The target is a DUF3558 domain-containing protein from Sphaerotilaceae.

Target sequence: MRLLRSANPSAVQRRGGLAAAAGVLSLASLAAQAAPPPCPYQADLVSKVVGLRVAAGQAEPGIGGTSCKYAGQNGGPSLWVLVLPPGSDQAMMRTMTAGGPKARFEPIAGDPDGAARVRSPAGDGVVDLSYTRGGYVVFVRASGMGHEPDAKTRAARDDALAAKLLKLPRIP

Starting minibinder sequence: SEEEDLKIFKELLKKVFPDKSDEEIDEIAEKIIEKNPYNMEIAVDYYKKRKKEGPEAAQNLINSLKIFFTLYLSQ

Structure prediction before any mutation:
């Protein structure tokens, strides 16, 4: 399956100077460049990797692909992906996104992007990871996992989910 | 004080959303604080620090808050 490159040349005929065929190909290329996808993951990828039943990602208005919500189906847990660009006040944004000054970042040993579990004192039903890559700060947050009163069962549930979130493709 | 912090927060929000009226800024502040009271505390504390560092640092903070608070307002 070697090359399909090509199409270069033919347009130079005097007589049949019709651009109809050439226009079709050119228009497809230009249209594709004008409408980039708003969210970094397909919903089926999120469902397969994380095990949550979610809808297609919805980018927040006015932000584009920097904040995407994959709403949980049937009232189930949701996933949010927040991507903070280079040149931002990343220290402030990490603190605010984590939910307060008492949030803790627990590093995951050996992670090339400095991934950390983010813990808040009031974070029941939330599993949150943060990492930094290519100058971007990324949060990946699952929420809405109903109340679980047994601390041991809750920790096992949340740890298993965190491990799955770590398997999502890294952004960028 | 909390009253002084709220005044500073609204002044900051006017810089973040310069096209909003004073009434709209009051509503935005209320929504942001309602979602998480630490939002005001964090924003005010960082604003004070970045102002001391210089105008470029303060502007970077303002730009970052616009990104973050636009998310809250879309909900």
């Amino acid at each position: 399956m070697r090359l399909l490159r090509s199409a270069n040349p033919s347009a130079v005929q005097r007589r049949g100077g019709l651009a109809a065929a050439a226009g079709v190909l050119s228009l497809a290329s230009l249209a594709a460049q004008a409408a980039p996808p708003p969210c970094p993951y397909q919903a089926d990828l999120v469902s397969k990797v994380v095990g949550l039943r979610v809808a297609a990602g919805q980018a927040e208005p006015g932000i584009g692909g920097t904040s995407c919500k994959y709403a949980g189906q049937n009232g189930g847990p949701s996933l949010w992906v927040l991507v903070l660009p280079p040149g931002s006040d990343q220290a402030m944004m990490r603190t605010m996104t984590a939910g307060g000054p008492k949030a803790r970042f627990e590093p995951i040993a050996g992670d090339p992007d400095g991934a950390a579990r983010v813990r808040s004192p009031a974070g029941d039903g939330v599993v949150d990871l943060s990492y930094t890559r290519g100058g971007y700060v990324v949060f990946v947050r699952a929420s809405g996992m109903g109340h679980e009163p047994d601390a041991k069962t809750r920790a096992a549930r949340d740890d298993a989910l965190a491990a799955k979130l770590l398997k999502l493709p890294r952004i960028p | 004080s909390e009253e002084e912090d709220l005044k500073i927060f609204k002044e900051l929000l006017k810089k973040v959303f310069p096209d909003k009226s004073d009434e709209e800024i009051d509503e935005i502040a209320e929504k942001i604080i309602e979602k998480n009271p630490y939002n005001m505390e964090i924003a005010v504390d960082y604003y004070k620090k970045r102002k001391k560092e210089g105008p470029e640092a303060a502007q970077n903070l303002i730009n970052s808050l616009k990104i973050f608070f636009t998310l809250y307002l879309s909900q």

All the structures and binding outcomes here come from computation, and none has been measured.

## Position 70

What does Thr70Glu do in the binder's fourth helix? The substitution is predicted to be neutral. Threonine rests against the target's Ile63, and glutamate does the same, probably through the carbon stem of its side chain. The added charge finds no partner, and the starting design remains the reference.

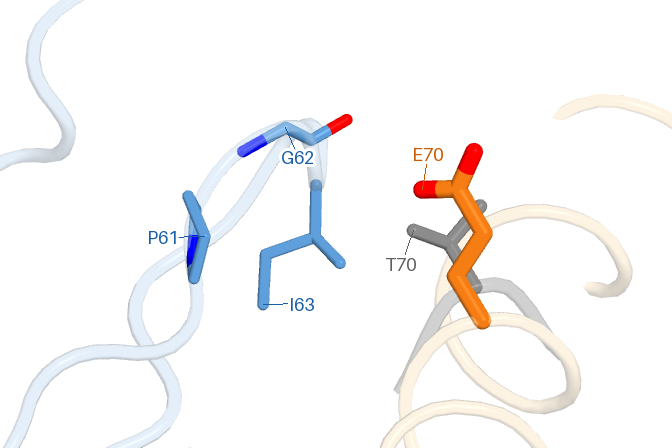
Thr70Glu near target Pro61, Gly62 and Ile63, with the old side chain gray, the new one orange and the target blue. The close-ups each come from a single predicted structure, whose polar contacts are dashed; the text follows the consensus of the predictions, so the two can differ.

## Position 43

How does Ala43Asp fare in the third helix? This variant is predicted to bind worse. Alanine only grazes the target's Met96, while aspartate presses against it. The binder shifts, losing its Asn36 hydrogen bond to the target's Gly99 backbone and its Tyr38 contact with Gly100. A carboxylate is costly to strip of water, which may make it a poor neighbor for methionine.

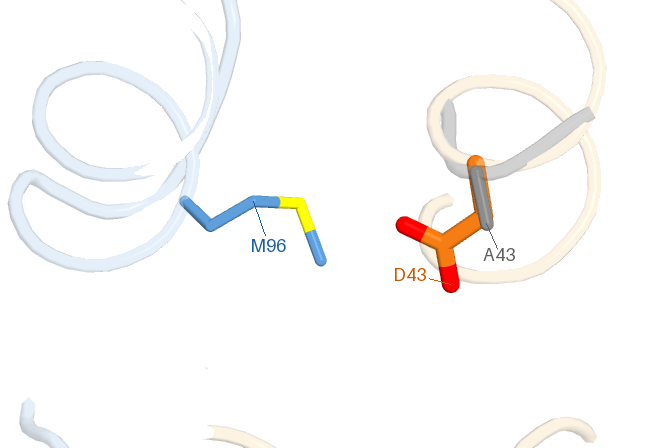
Ala43Asp beside target Met96, with the old binder laid onto the new pose.

## Positions 38 and 50

What if Tyr38Asn and Arg50Lys go into the third helix together? The predicted effect is strongly negative. The tyrosine lies against Gly100 and Pro101 in a target loop, whereas asparagine just brushes Gly99 and Gly100. Lysine keeps arginine's salt bridge to the target's Asp89. Losing the ring is a plausible cost, but either substitution could be responsible.

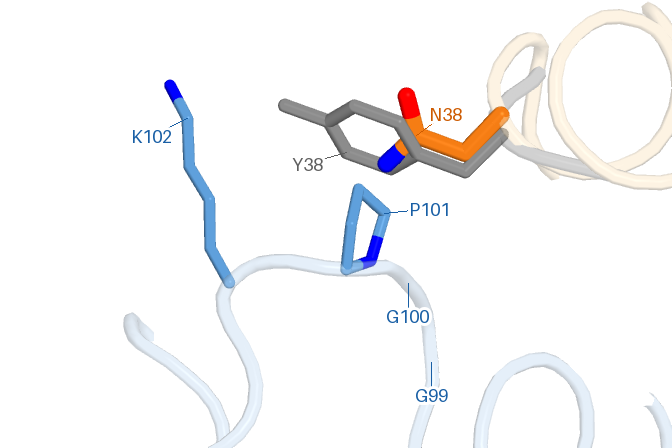
Tyr38Asn beside target Gly99, Gly100, Pro101 and Lys102.

## Positions 42 and 69

Can the binder take Ile42Trp with Phe69His? The calculation heavily disfavors the pair and finds no reliable bound arrangement. In the reference, both residues meet Met96 on the target's helix, and Ile42 also touches Thr95. Tryptophan may crowd this spot while histidine makes it more polar, though their effects cannot be separated.

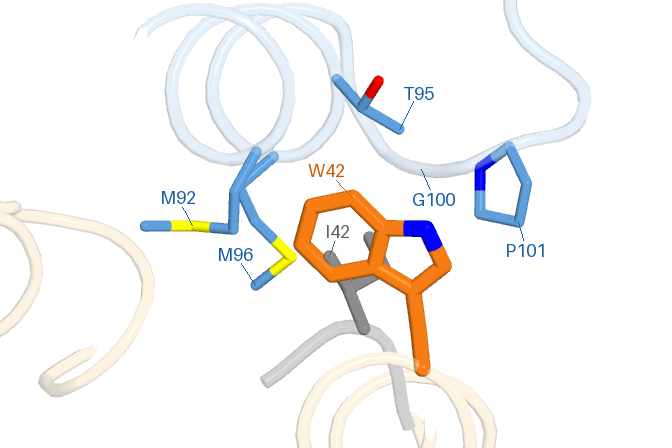
Ile42Trp with target Met92, Thr95, Met96, Gly100 and Pro101.

## Position 50

What happens with Arg50Ala alone? The variant is a far poorer predicted binder, with no dependable pose. Arginine reaches from the binder's third helix to pair with Asp89, in the loop just before the target's helix. Alanine has neither the length nor the charge to do so, which suggests that the arginine helps anchor the complex.

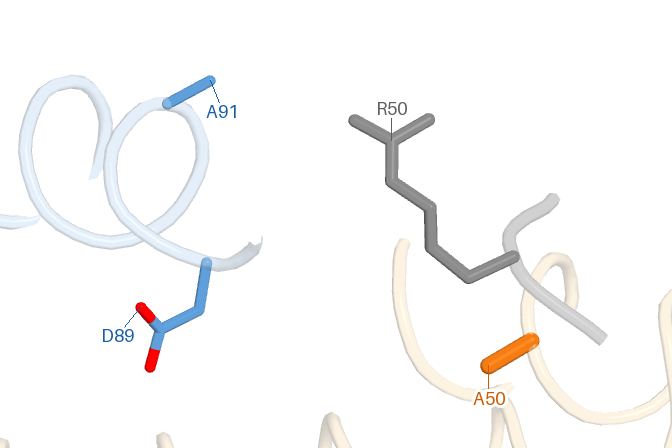
Arg50Ala with target Asp89 and Ala91.

## Positions 50 and 70

How do the conservative substitutions Arg50Lys and Thr70Ser combine? They are predicted to be highly deleterious. Lysine still pairs with the target's Asp89, but serine gives up threonine's contact with Ile63. The binder's Tyr38, Ile42 and Tyr46 also lose touch with target Gly100, Thr95 and Ala91, respectively.

Both lysine variants fare badly, hinting that arginine's broad, hydrogen-bonding tip matters beyond its charge. Each carries another substitution, however, so this remains an inference.

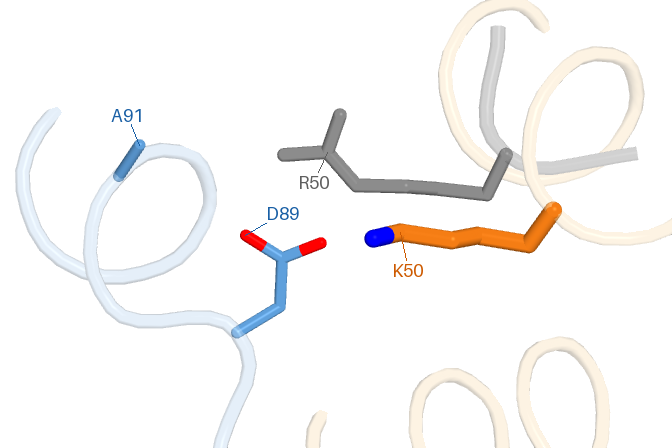
Arg50Lys with target Asp89 and Ala91.

## Positions 46 and 61

What comes of pairing Tyr46Leu with Leu61His? This variant is predicted to bind much worse, and its placement is uncertain. In the reference, Tyr46 on the third helix covers target Ala91, Met92 and Thr95, while Leu61 on the fourth meets Asp89 and Met92. Shrinking one neighbor of Met92 and making the other polar may spoil the packing around it.

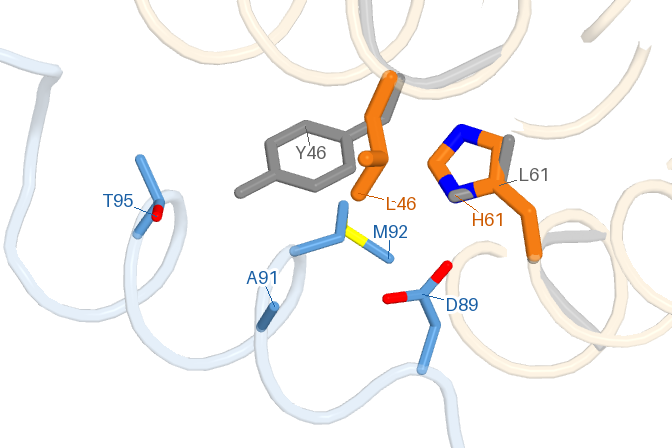
Tyr46Leu and Leu61His laid onto the earlier pose, with target Asp89, Ala91, Met92 and Thr95.

## Position 46

What does Tyr46Met do by itself? The calculation disfavors it. Methionine keeps the contact with target Met92 but not those with Ala91 and Thr95. Farther away, the binder's Asn36 loses its hydrogen bond to Gly99, and its Tyr38 leaves Gly100. A slim, flexible chain seems unable to cover the target's helix as a broad ring does.

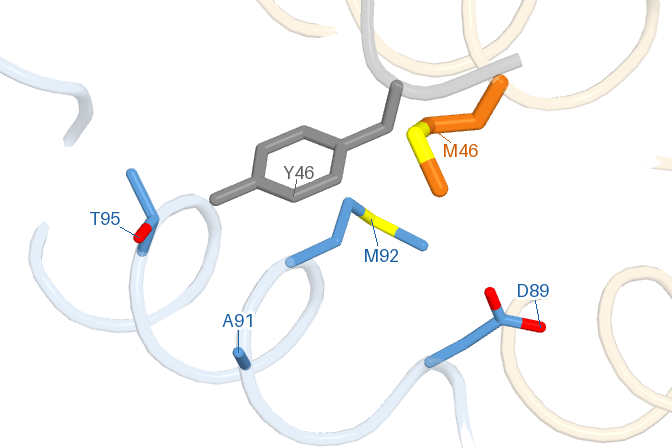
Tyr46Met with target Asp89, Ala91, Met92 and Thr95.

## Position 65

How does the fourth helix respond to Leu65Arg? The substitution is predicted to be severely deleterious. Leucine sits against the target's Met92, an oily side chain well matched to its own. With arginine, no trustworthy pose emerges, perhaps because a long, charged residue is hard to bury there.

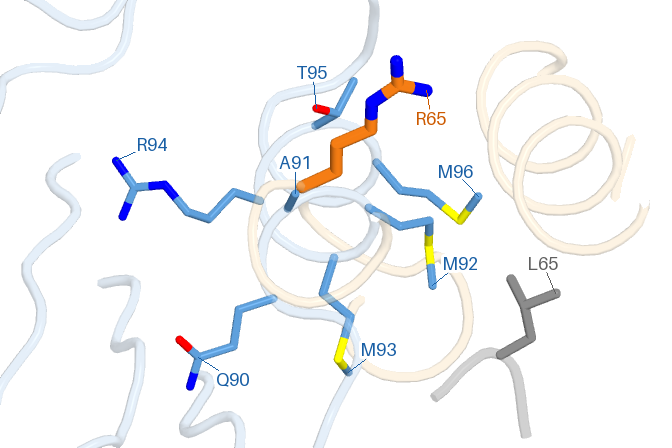
Leu65Arg laid onto the earlier pose, with target residues Gln90 through Met96.

## Positions 46 and 70

What if Tyr46Met is joined by Thr70Arg? The result is a poorer predicted binder than the reference. Methionine again touches only the target's Met92, while arginine keeps threonine's contact with Ile63. Since Tyr46Met alone has a similar outcome, the missing ring probably accounts for the loss. Position 70 appears able to hold either charge.

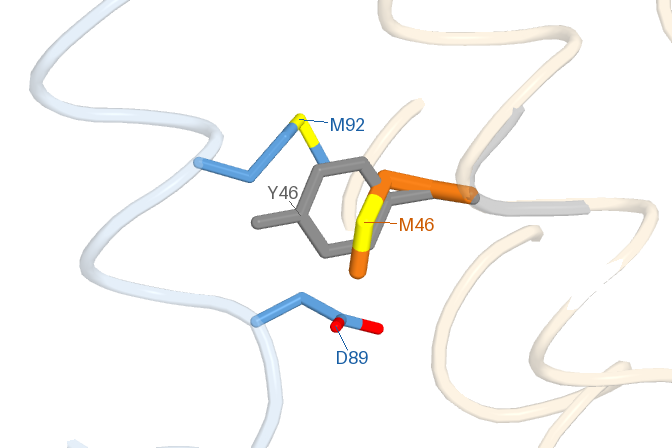
Tyr46Met with target Asp89 and Met92, the old binder laid onto the new pose.

## Positions 46 and 50

Do Tyr46Leu and Arg50Phe suit the third helix? The variant is predicted to bind far worse, with no convincing bound structure. Leucine replaces the ring that spans target Ala91, Met92 and Thr95, and phenylalanine cannot form arginine's salt bridge with Asp89. Both positions have proved sensitive on their own, so both may contribute.

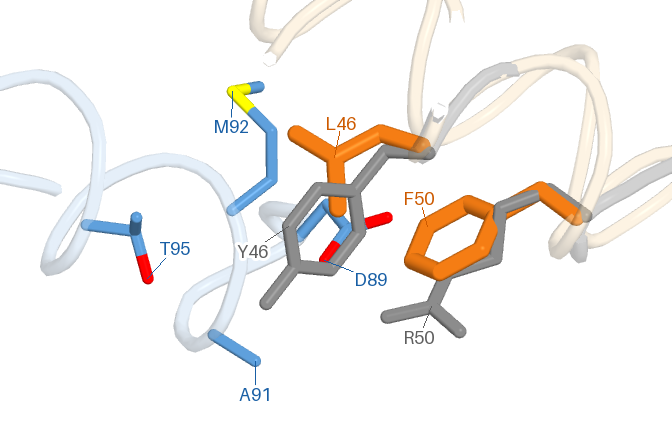
Tyr46Leu and Arg50Phe laid onto the earlier pose, with target Asp89, Ala91, Met92 and Thr95.

## Positions 61 and 74

What do Leu61Phe and Ser74Lys do in the fourth helix? This variant is predicted to bind better. Phenylalanine drops leucine's contact with target Asp89 but stays on Met92, and aromatic rings often pair well with methionine. Where serine has no lasting partner, lysine lies along the target's Glu60 and forms a salt bridge.

The binder's Tyr46 also gains a hydrogen bond to the target's Ala91 backbone, and its Leu71 reaches Ile63. Neither substitution can be credited alone, and both carry forward in the new reference.

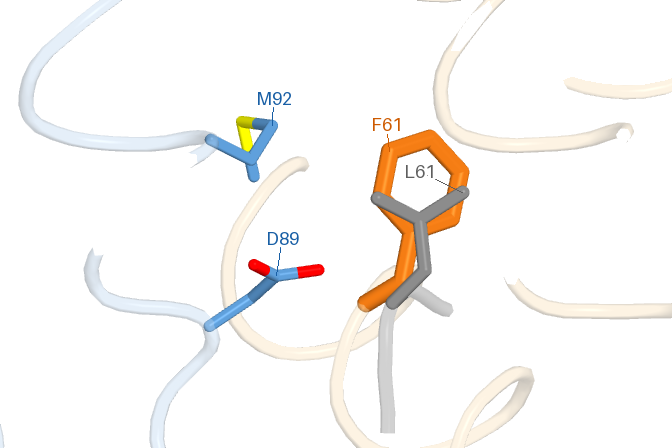
Leu61Phe with target Asp89 and Met92.

## Positions 50 and 68

How does the new reference handle Arg50Leu with Phe68Asn? The calculation strongly disfavors the variant and cannot place it with confidence. Leucine removes the charge that pairs with target Asp89, and small, polar asparagine replaces a fourth-helix ring lying on Met93 and Met96. Given the Arg50Ala result, losing arginine could be enough, so the cost at position 68 is unclear.

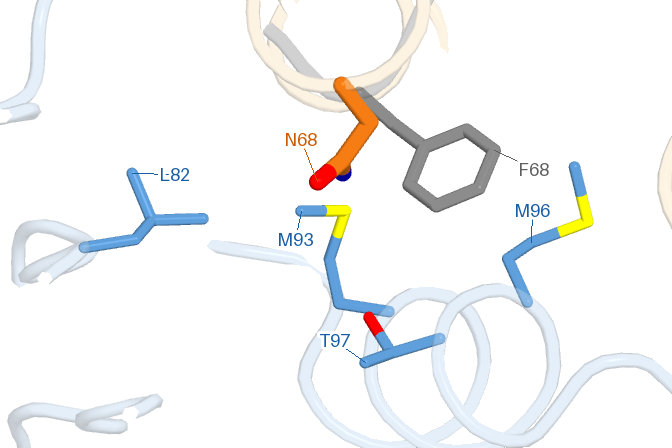
Phe68Asn laid onto the earlier pose, with target Leu82, Met93, Met96 and Thr97.

## Position 39

What is the effect of Asn39Tyr in the third helix? It is predicted to be beneficial. Both residues touch the target's Met96, so no new partner explains the gain. Tyrosine's ring may simply offer methionine a broader, less polar surface than asparagine's amide does. This variant becomes the reference, adding Tyr39 to Phe61 and Lys74.

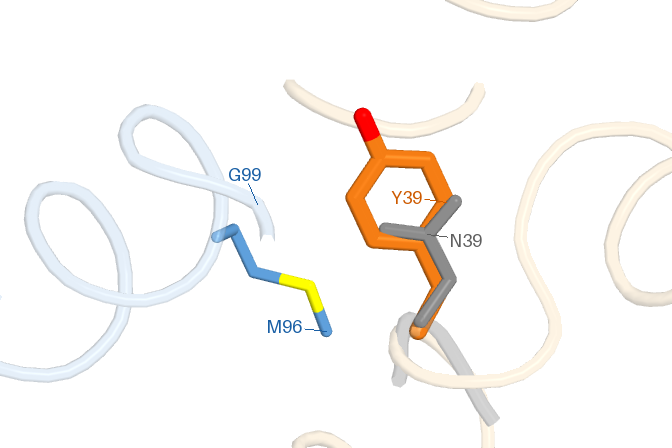
Asn39Tyr with target Met96 and Gly99.

## Positions 42 and 71

What happens when Ile42Tyr accompanies Leu71Phe? The predicted effect is negative. Tyrosine keeps isoleucine's contacts with target Thr95 and Met96 and adds Gly100. In the fourth helix, Leu71 nestles among the target's Glu60, Ile63, Ser67, Trp80 and Leu82, but phenylalanine retains only Trp80 and Leu82, both on a strand.

The binder's Lys74 picks up Trp80, while its Ile67 loses Pro85. The rigid ring may fit this site less well than leucine, although position 42 could share the blame.

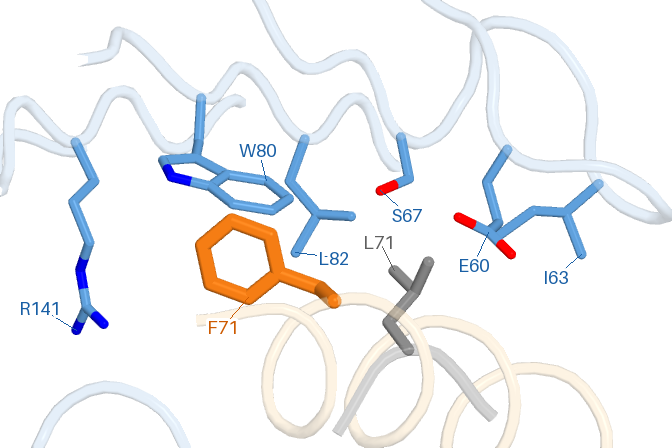
Leu71Phe among target Glu60, Ile63, Ser67, Trp80, Leu82 and Arg141.

## Positions 64 and 68

Can the fourth helix accommodate Ser64Lys and Phe68Thr? The pair makes a much poorer predicted binder, without a credible pose. In the reference, Ser64 tucks against target Asp89 and Met93 and hydrogen-bonds to the Asp89 backbone. Lysine may be too long for that space, while threonine offers little of phenylalanine's surface to Met93 and Met96. Either could unsettle the complex.

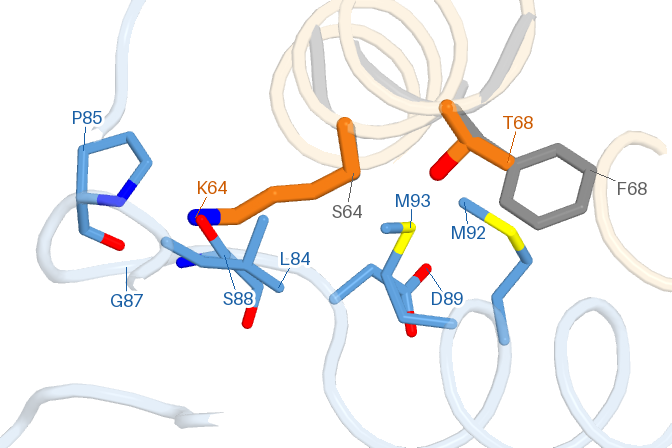
Ser64Lys and Phe68Thr laid onto the earlier pose, with target residues including Asp89, Met92 and Met93.

## Position 39 again

What does Tyr39Asp do? It is predicted to bind much worse. Aspartate still touches the target's Met96, though the binder's Ile67 loses Pro85. The contacts alone say little about so large a drop. Tyrosine is favored over neutral asparagine here, and aspartate is heavily disfavored, suggesting that Met96 prefers a broad, uncharged neighbor.

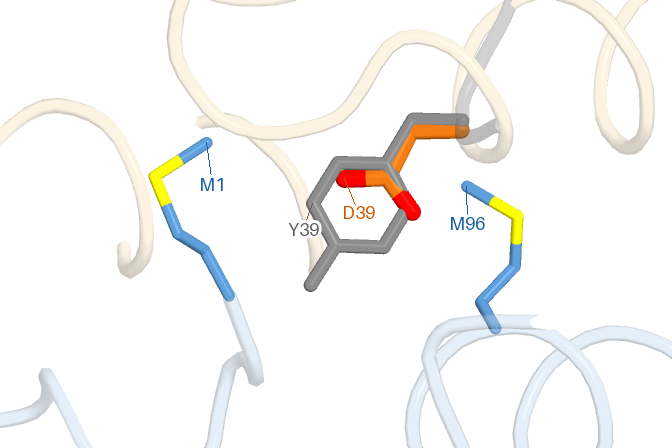
Tyr39Asp with target Met1 and Met96, the old binder laid onto the new pose.

## Positions 39 and 46

How do Tyr39Thr and Tyr46Trp fare together? Their predicted effect is sharply negative. Threonine hardly reaches the target's Met96. Tryptophan stays on Ala91 and Met92 but leaves Thr95, and it lacks tyrosine's hydrogen bonds to Thr95 and the Ala91 backbone. The binder's Asn60 also loses a hydrogen bond to the target's Gly87 backbone, and its Ile67 loses Pro85. A larger ring does not seem to reproduce Tyr46's fit, though both substitutions may matter.

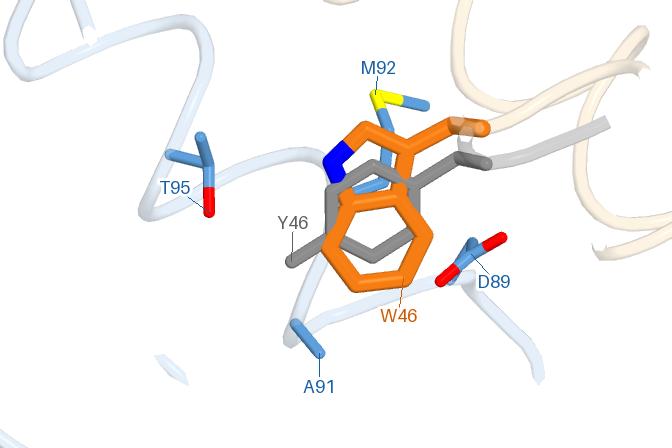
Tyr46Trp with target Asp89, Ala91, Met92 and Thr95.

## What this target wants

The best design carries Asn39Tyr, Leu61Phe and Ser74Lys. It is predicted to bind far better than the starting design, and its modelled interface is confident.

Final sequence: SEEEDLKIFKELLKKVFPDKSDEEIDEIAEKIIEKNPYYMEIAVDYYKKRKKEGPEAAQNFINSLKIFFTLYLKQ

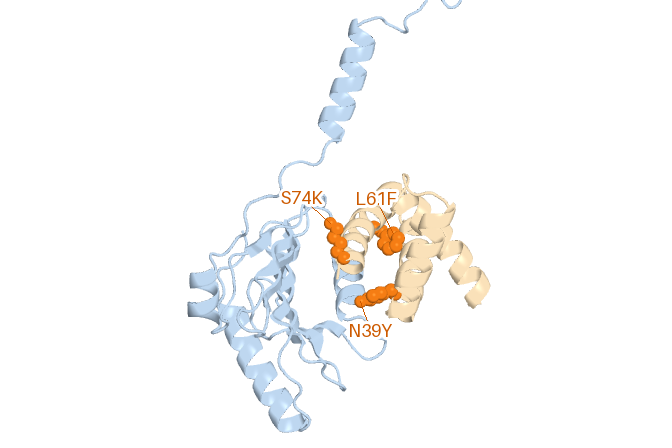
The whole final complex, with the target pale blue, the binder pale orange and the side chains that differ from the start as orange spheres.

The predictions favor hydrophobic cover over the target's Met92, Met93 and Met96, supplied by the binder's Tyr39, Ile42, Tyr46, Phe61, Leu65 and Phe68. Single substitutions support tyrosine at 39 and 46 and leucine at 65. The others rest on paired changes, as do Tyr38 against the target's Gly99–Pro101 loop and Leu71 against its strands.

Around this patch, the calculations favor Arg50 opposite the target's Asp89 and, in combination with Phe61, Lys74 opposite Glu60. The best model also keeps hydrogen bonds to the target's backbone from binder Asn36, Tyr46, Asn60 and the small Ser64. Position 70 tolerates glutamate without a predicted gain.

The changes to avoid, on these predictions, are charge beside the methionines at binder positions 39, 43 and 65, and the loss of Arg50 or Tyr46. Bulkier residues at 42, 64 and 71 and smaller ones at 38 and 68 also call for caution, as they appear only in disfavored pairs.